The target is a polyketide cyclase/dehydrase/lipid transport protein from Actinomycetes.

Target sequence: MSPRSRHLSIVIARPVADIYAFVADPANLPRWAPGLGTSVVHDGDDWYVETPQGRARVRFAPPNPFGVLDHEVLTPSGEVVHVPLRVIADGDGCEVVFTLRPAPGMSDADLDRDEALVTADLARLRQVLEGAAPADRARTGHGVGSDGDVSRPDLRP

Starting minibinder sequence: HHVQISWSRLQDIFKFAFFFSKEMRKRGVSEKEIKEAYNEGVREFVKNEEKMRNFKKSIKEFIEEYMKRR

A model of the two together, with the target as the first chain:
Amino acid sequence: MSPRSRHLSIVIARPVADIYAFVADPANLPRWAPGLGTSVVHDGDDWYVETPQGRARVRFAPPNPFGVLDHEVLTPSGEVVHVPLRVIADGDGCEVVFTLRPAPGMSDADLDRDEALVTADLARLRQVLEGAAPADRARTGHGVGSDGDVSRPDLRP
Amino acid sequence: HHVQISWSRLQDIFKFAFFFSKEMRKRGVSEKEIKEAYNEGVREFVKNEEKMRNFKKSIKEFIEEYMKRR
């Protein structure tokens, strides 16, 4: 009755250290996982996604040399999502593995929906990290996150 | 201790919160009442997968019925 976990992966043509550093920084979440919203803030030792009903806390595994990017999102009303996420060397590139863990009561159809959302997020992650086209050599000042634009009033998730 | 939910469920909750609040503000509802009405709306939507699939239409219908009862 309960569905099994699904392990979704994508290969990105960038060194594993680059993927790890990018994903480990919660300020980058809106760039590849926009379903969590666009207002990500750092307050004290924790990171939060701002919602009209309060702040949802995002926590990553401590820094580590094993490519572990497991994280959780805790809503203000006490719901939690645990996300196993790993990055693995693949030659000169990186394989990213996102594990979908069934929550209690999920059907296969529910998990299919999860898979579609995560597959789109992984594709977006690859696009962001591989995004230098040969004609796009622009150097200085590119990248929204490097300007701190996350502080602008943008009420969209 | 915390209630475990799925990735898509979390995103539905976030989408509900932002869209619900926006629609209530358009109708002149105060922030205090928006918070109070939010919990009722979440309960209705988390129990009904069909409503979540027709997300924007279902929220507007819920709000219109809520406004009739005010």

All structures and binding effects described here are computed predictions, not experimental measurements.

The first variant makes the change E49P in the binder's third helix, where Glu49 lies close to the target's Asp110. E49P yields a binder predicted to grip the target more firmly than the starting design, and it becomes the baseline. Pro49 has no lasting contact, so the likely benefit is relief of repulsion between two acids. Elsewhere, binder Ile13 meets target Glu79, and binder Ser21 and Lys35 hydrogen-bond to target Gln53.

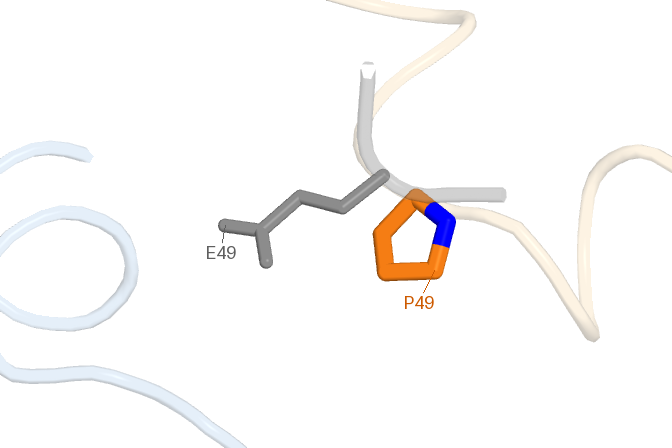
E49P, with the old binder laid onto the new pose, the old side chain gray and the new one orange; target residues, blue in close-ups, are too distant to be drawn here. Throughout, dashed lines are the polar contacts of just the one model drawn; the description keeps to bonds found in a majority of the models.

F18P replaces a ring in the binder's first helix that rests against target Thr51 and Pro52. In its presence, modelled binding appears greatly enhanced, and the change joins the baseline. Pro18 keeps only the Pro52 contact. Among other shifts, binder Arg9 forms a salt bridge with target Asp110, and binder Leu10 trades target Leu36 for Thr75. Removing the bulky ring, or bending the helix with proline, may let the binder seat differently.

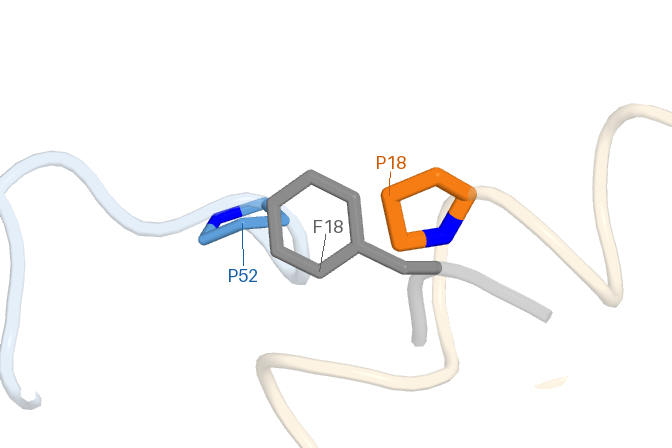
F18P beside target Pro52, with the old binder laid onto the new pose.

The next variant combines I13L, F14N and R53L. On the target, Ile13 of the binder touches Gln53, its neighbour Phe14 covers Leu36, Thr51, Gln53 and Thr75, and the binder's Arg53 bonds to Asp110 and the Gly105 backbone. By prediction, this variant may well bind less tightly than the baseline, and it is dropped. Leu13 still meets Gln53, Asn14 hydrogen-bonds to Thr51 and the Leu36 backbone, and Leu53 finds no stable partner. The new hydrogen bonds probably fail to repay the lost aromatic packing and salt bridge, though no single change can be blamed.

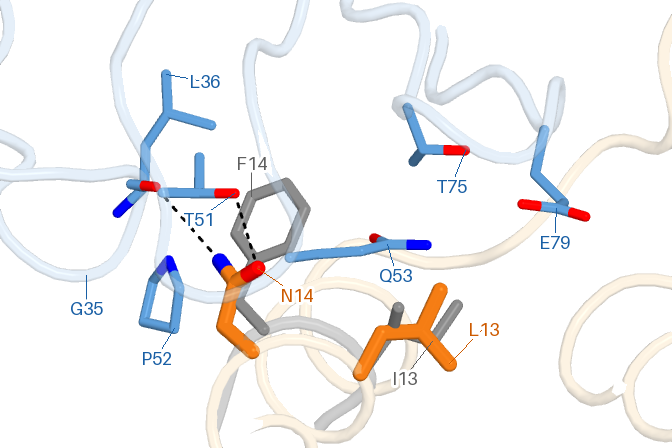
F14N and I13L among target residues including Leu36, Thr51, Pro52, Gln53 and Thr75.

The binder is changed by R9Q, L10I and V46A. Arg9 pairs with target Asp110 but also sits near the positive Arg113. Leu10 lies on target Val73, Thr75 and Val81, and Val46, in the second helix, touches target Glu79. What follows for predicted binding is enhancement, and all three enter the baseline. Gln9 only grazes target Ala103 and Met106, while Ile10 and Ala46 keep their predecessors' partners. Binder Trp7 gains contact with target Phe98 and a backbone hydrogen bond to Asp114. Less repulsion from Arg113 or a better seated Trp7 could explain the gain, but the credit belongs to the set.

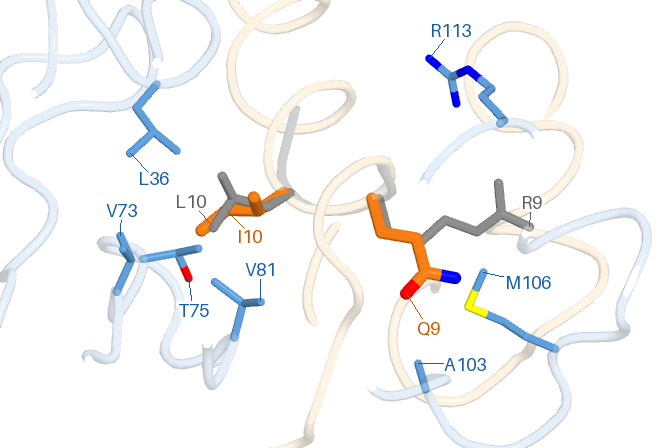
L10I and R9Q with target residues including Val73, Thr75, Val81, Ala103, Met106 and Arg113.

S8Y enlarges a first-helix serine that sits against target Arg113 and Asp114, hydrogen-bonding to the latter through both side chain and backbone. It would seem that S8Y leaves computed affinity about where it was, so Ser8 stays. Tyr8 keeps the backbone bond, reaches target Met106 and directs its hydroxyl to target Asp110. One hydrogen bond to an acid replaces another, plausibly an even exchange.

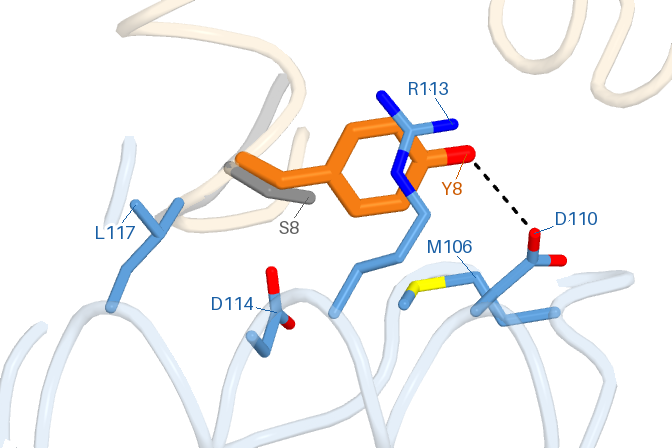
S8Y with target Met106, Asp110, Arg113, Asp114 and Leu117.

I5M alters the binder's N-terminal loop, where Ile5 leans on target Glu79 and pairs its backbone with that of Val80 in a target strand. The change yields a binder expected to grip far less firmly than the baseline, and it is not kept. Met5 makes the same contacts, so these do not explain the loss. Possibly the β-branched isoleucine holds the loop extended for strand pairing better than flexible methionine does.

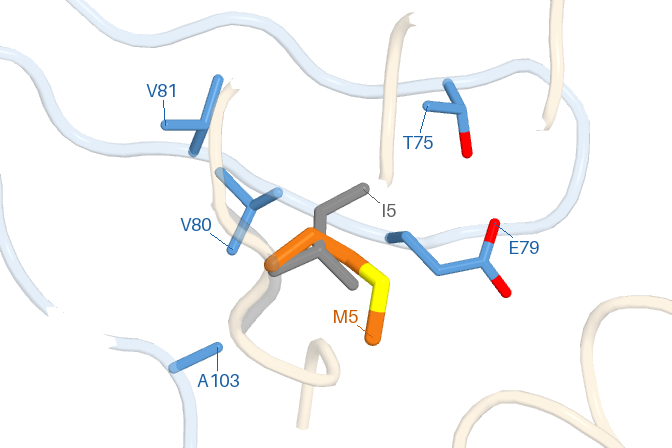
I5M with target Thr75, Glu79, Val80, Val81 and Ala103.

W7H shrinks the ring at the start of the first helix. Trp7 nestles among target Leu36, Val81, Val83, Phe98 and Val118, and hydrogen-bonds to Asp121 and, through its backbone, to Asp114. With W7H present, predicted binding appears essentially unaffected, and the baseline stands. His7 retains Phe98, Val118 and the backbone bond, which suggests that the rest of the indole's contacts add little on balance.

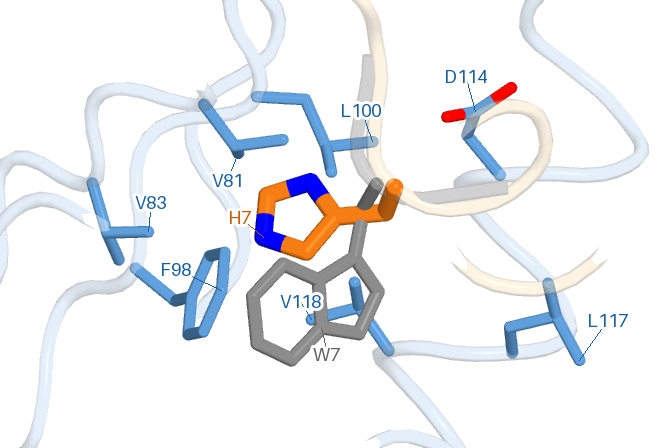
W7H amid target residues including Val81, Val83, Phe98, Asp114 and Val118.

D12Y replaces the first-helix aspartate that forms a salt bridge with target Arg113. Taken alone, it may well make the modelled binder hold less tightly than the baseline, so Asp12 remains. Tyr12 scarcely reaches Arg113, and binder Ser8 loses its packing against target Arg113 and Asp114, although binder Ile10 gains target Leu36. The missing charge pair is the likeliest cause.

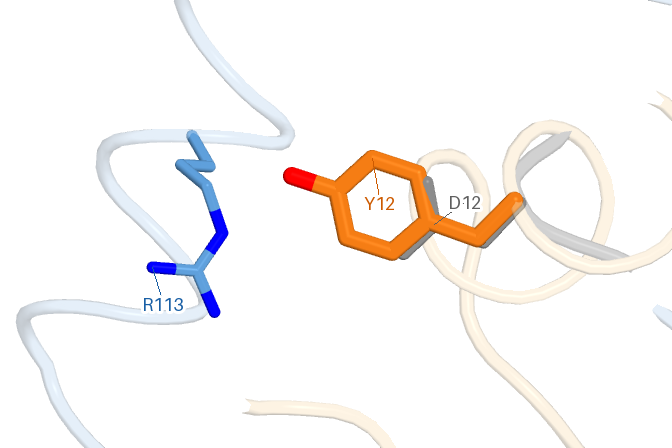
D12Y beside target Arg113.

The N-terminal loop is changed by V3W, at a valine whose contact is a main-chain hydrogen bond with target Val80. What follows for computed binding is no net effect, and Val3 is retained. Trp3 preserves that bond and adds contact with target Pro104. This position seems to contribute through its backbone, with little to gain from a large ring.

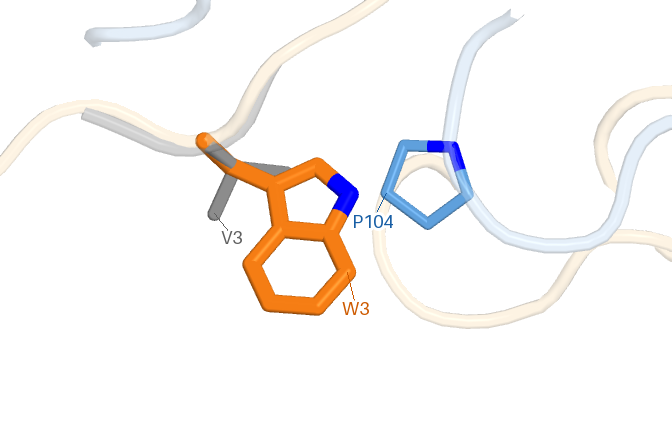
V3W beside target Pro104.

Y38L swaps a second-helix tyrosine, which lies against target Gln53, for an aliphatic residue. It would seem that Y38L leaves predicted affinity much lower, and it is set aside. Leu38 still touches Gln53, but binder Trp7 loses target Val118 and its hydrogen bonds to Asp114 and Asp121, while binder Val3, Ile5 and Gln11 gain contacts. Such distant shifts suggest that tyrosine helps set the position of the whole binder.

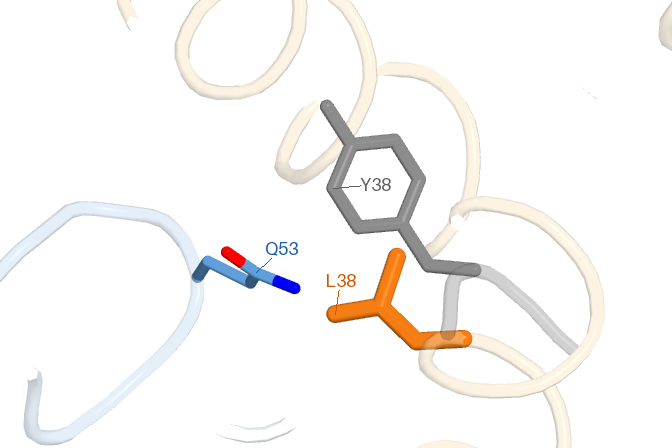
Y38L beside target Gln53.

W7L removes the indole that occupies the target's hydrophobic pocket around Phe98 and bonds to its Asp121. The change yields a binder predicted to grip about as firmly as the baseline, which keeps Trp7. Leu7 holds only the backbone hydrogen bond to target Asp114, while binder Ile5 picks up target Val81. As with histidine, the backbone bond survives, and it may matter more than filling the pocket.

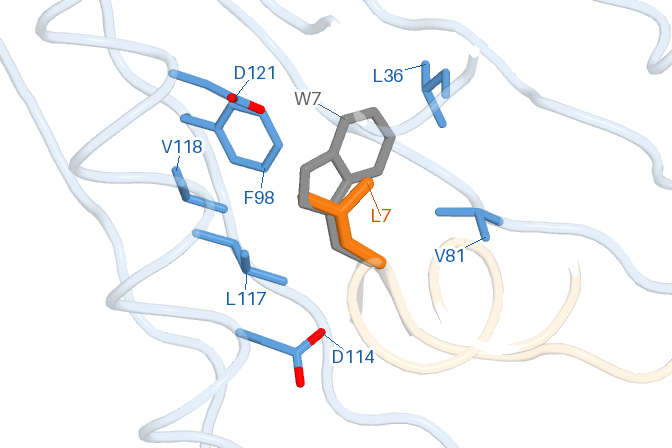
W7L with target Leu36, Val81, Phe98, Asp114, Leu117, Val118 and Asp121.

I13K puts a charge in the first helix where isoleucine rests against target Gln53. In its presence, modelled binding appears sharply diminished, and Ile13 stays. The complex has no reliable predicted arrangement, so the lysine's contacts cannot be interpreted. One possibility is that a partly buried position cannot accommodate a charged group that needs water around it.

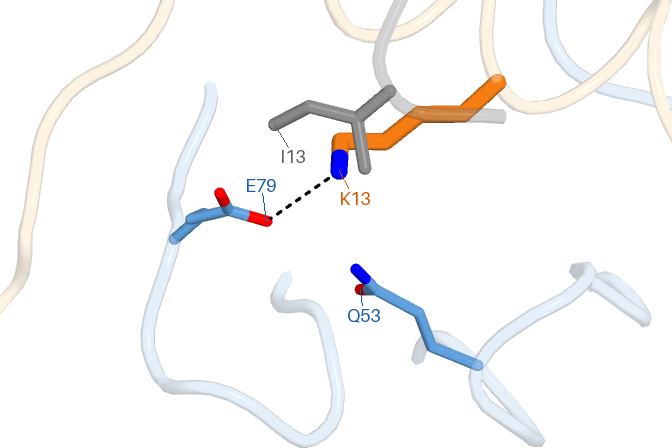
I13K with target Gln53 and Glu79.

N39D converts a second-helix amide to an acid, at a residue that hydrogen-bonds to target Gln53 and touches Ser77. On its own, the variant may well bind as tightly as the baseline in the prediction, and it is not adopted. Asp39 makes both of the same contacts, so shape and the ability to hydrogen-bond probably count for more here than charge.

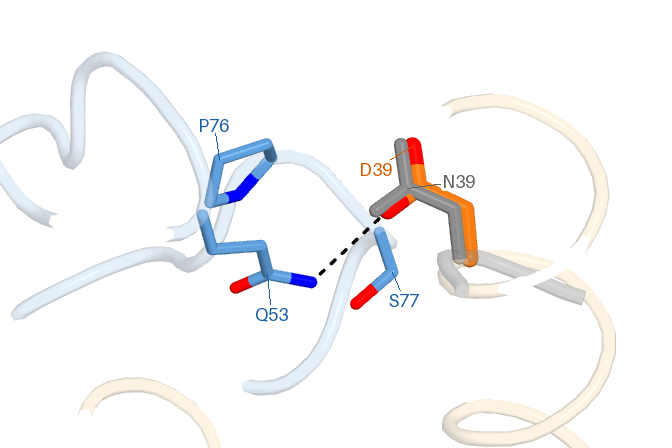
N39D with target Gln53, Pro76 and Ser77.

The binder is changed by W7R, placing a cation where the indole meets the target's nonpolar pocket and Asp121. Predicted binding shows no net change, and the baseline is left as it is. Arg7 runs along target Leu36 and Val118, forms a salt bridge with Asp121 and keeps the backbone bond to Asp114. The bridge may offset lost packing, but since histidine and leucine fare similarly, a tolerant position is the simpler reading.

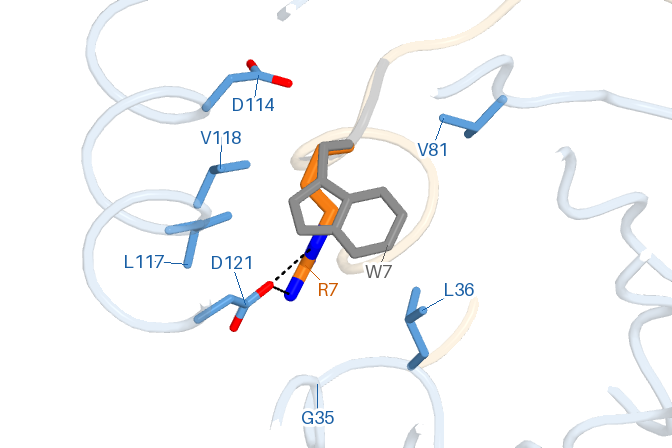
W7R among target residues including Leu36, Asp114, Val118 and Asp121.

Y38F removes just the hydroxyl from the ring that meets target Gln53. This seems to leave computed affinity lower, so Tyr38 is kept. Phe38 still touches Gln53, but the surroundings rearrange. Binder Phe14 and Ala17 stop packing against that glutamine, and Phe14 also leaves target Thr75. Binder Ser21, Lys35 and the Ala17 backbone make new contacts with Gln53. Given the larger loss with leucine, both ring and hydroxyl probably help organize this patch, although no hydrogen bond from the hydroxyl to the target is evident.

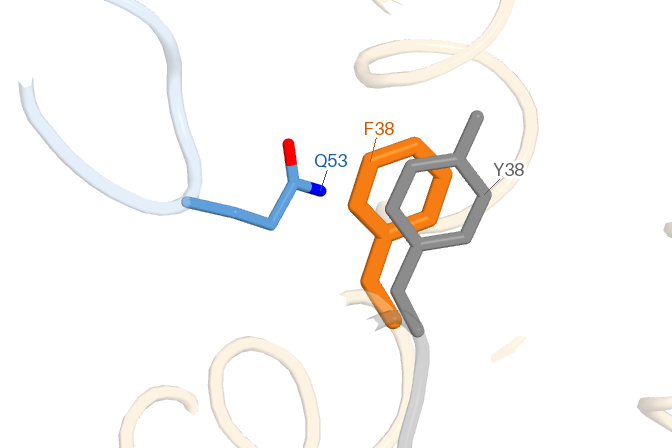
Y38F beside target Gln53.

Q11Y, Y38R and R53G together alter all three helices. Gln11 touches target Gly35, Tyr38 meets target Gln53, and Arg53 forms a salt bridge with target Asp110. The combination yields a binder predicted to grip far less firmly than the baseline, and it is discarded. Tyr11 spreads over target Gly35, Leu36 and Leu117 and hydrogen-bonds to Asp121, Arg38 bonds to the Gln53 backbone, and Gly53 has no persistent contact. The result fits the other losses on replacing Tyr38 or Arg53, but the effects cannot be separated.

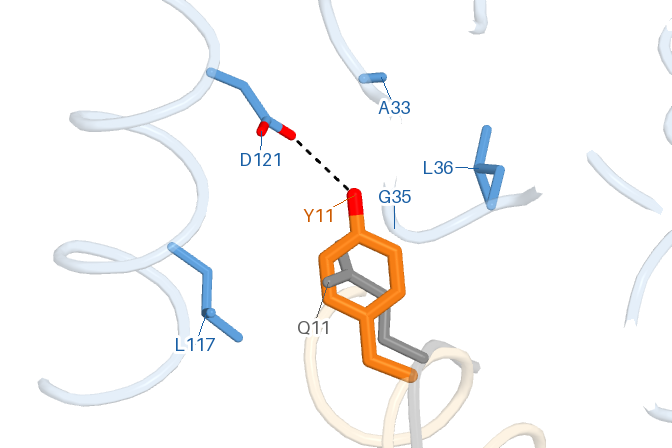
Q11Y with target Ala33, Gly35, Leu36, Leu117 and Asp121.

The best design carries R9Q, L10I, F18P, V46A and E49P. It is predicted to bind far better than the start, with a confidently modelled interface.

Final sequence: HHVQISWSQIQDIFKFAPFFSKEMRKRGVSEKEIKEAYNEGVREFAKNPEKMRNFKKSIKEFIEEYMKRR

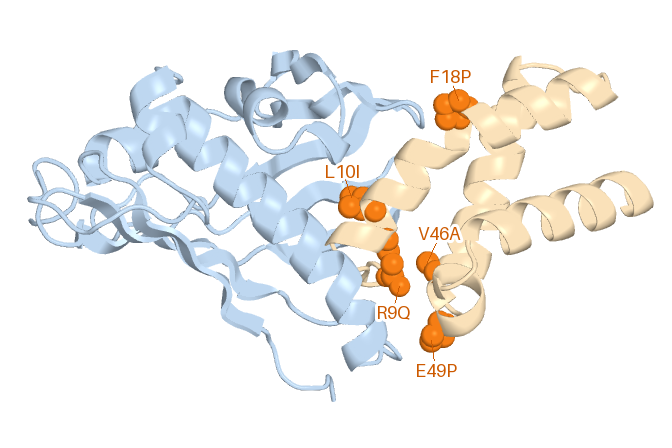
The whole final complex, with the target pale blue, the binder pale orange and side chains that differ from the start as orange spheres.

The predictions favor a binder that pairs the backbone of positions 3 and 5 with target Val80, with isoleucine preferred to methionine at 5. Around target Gln53, they favor nonpolar Ile13 over lysine, and Tyr38 over phenylalanine and especially leucine. Binder Ile10 and Phe14 supply hydrophobic packing across target Leu36, Val73, Thr75 and Val81, though both positions are tested only in combinations. Proline is preferred to phenylalanine at binder position 18, beside target Pro52.

Along the target helix bearing Asp110 and Arg113, the predictions favor complementary charges: aspartate at binder position 12 and proline in place of glutamate at 49. Less certainly, they favor arginine at 53 and a neutral residue at 9. Binder positions 3, 7, 8 and 39 accept every substitution tried, with the backbone bonds from 7 and 8 to target Asp114 preserved when those residues are replaced. Extra bulk at 3 or 8 brings no predicted gain, and the single changes most to avoid are I5M, I13K and Y38L.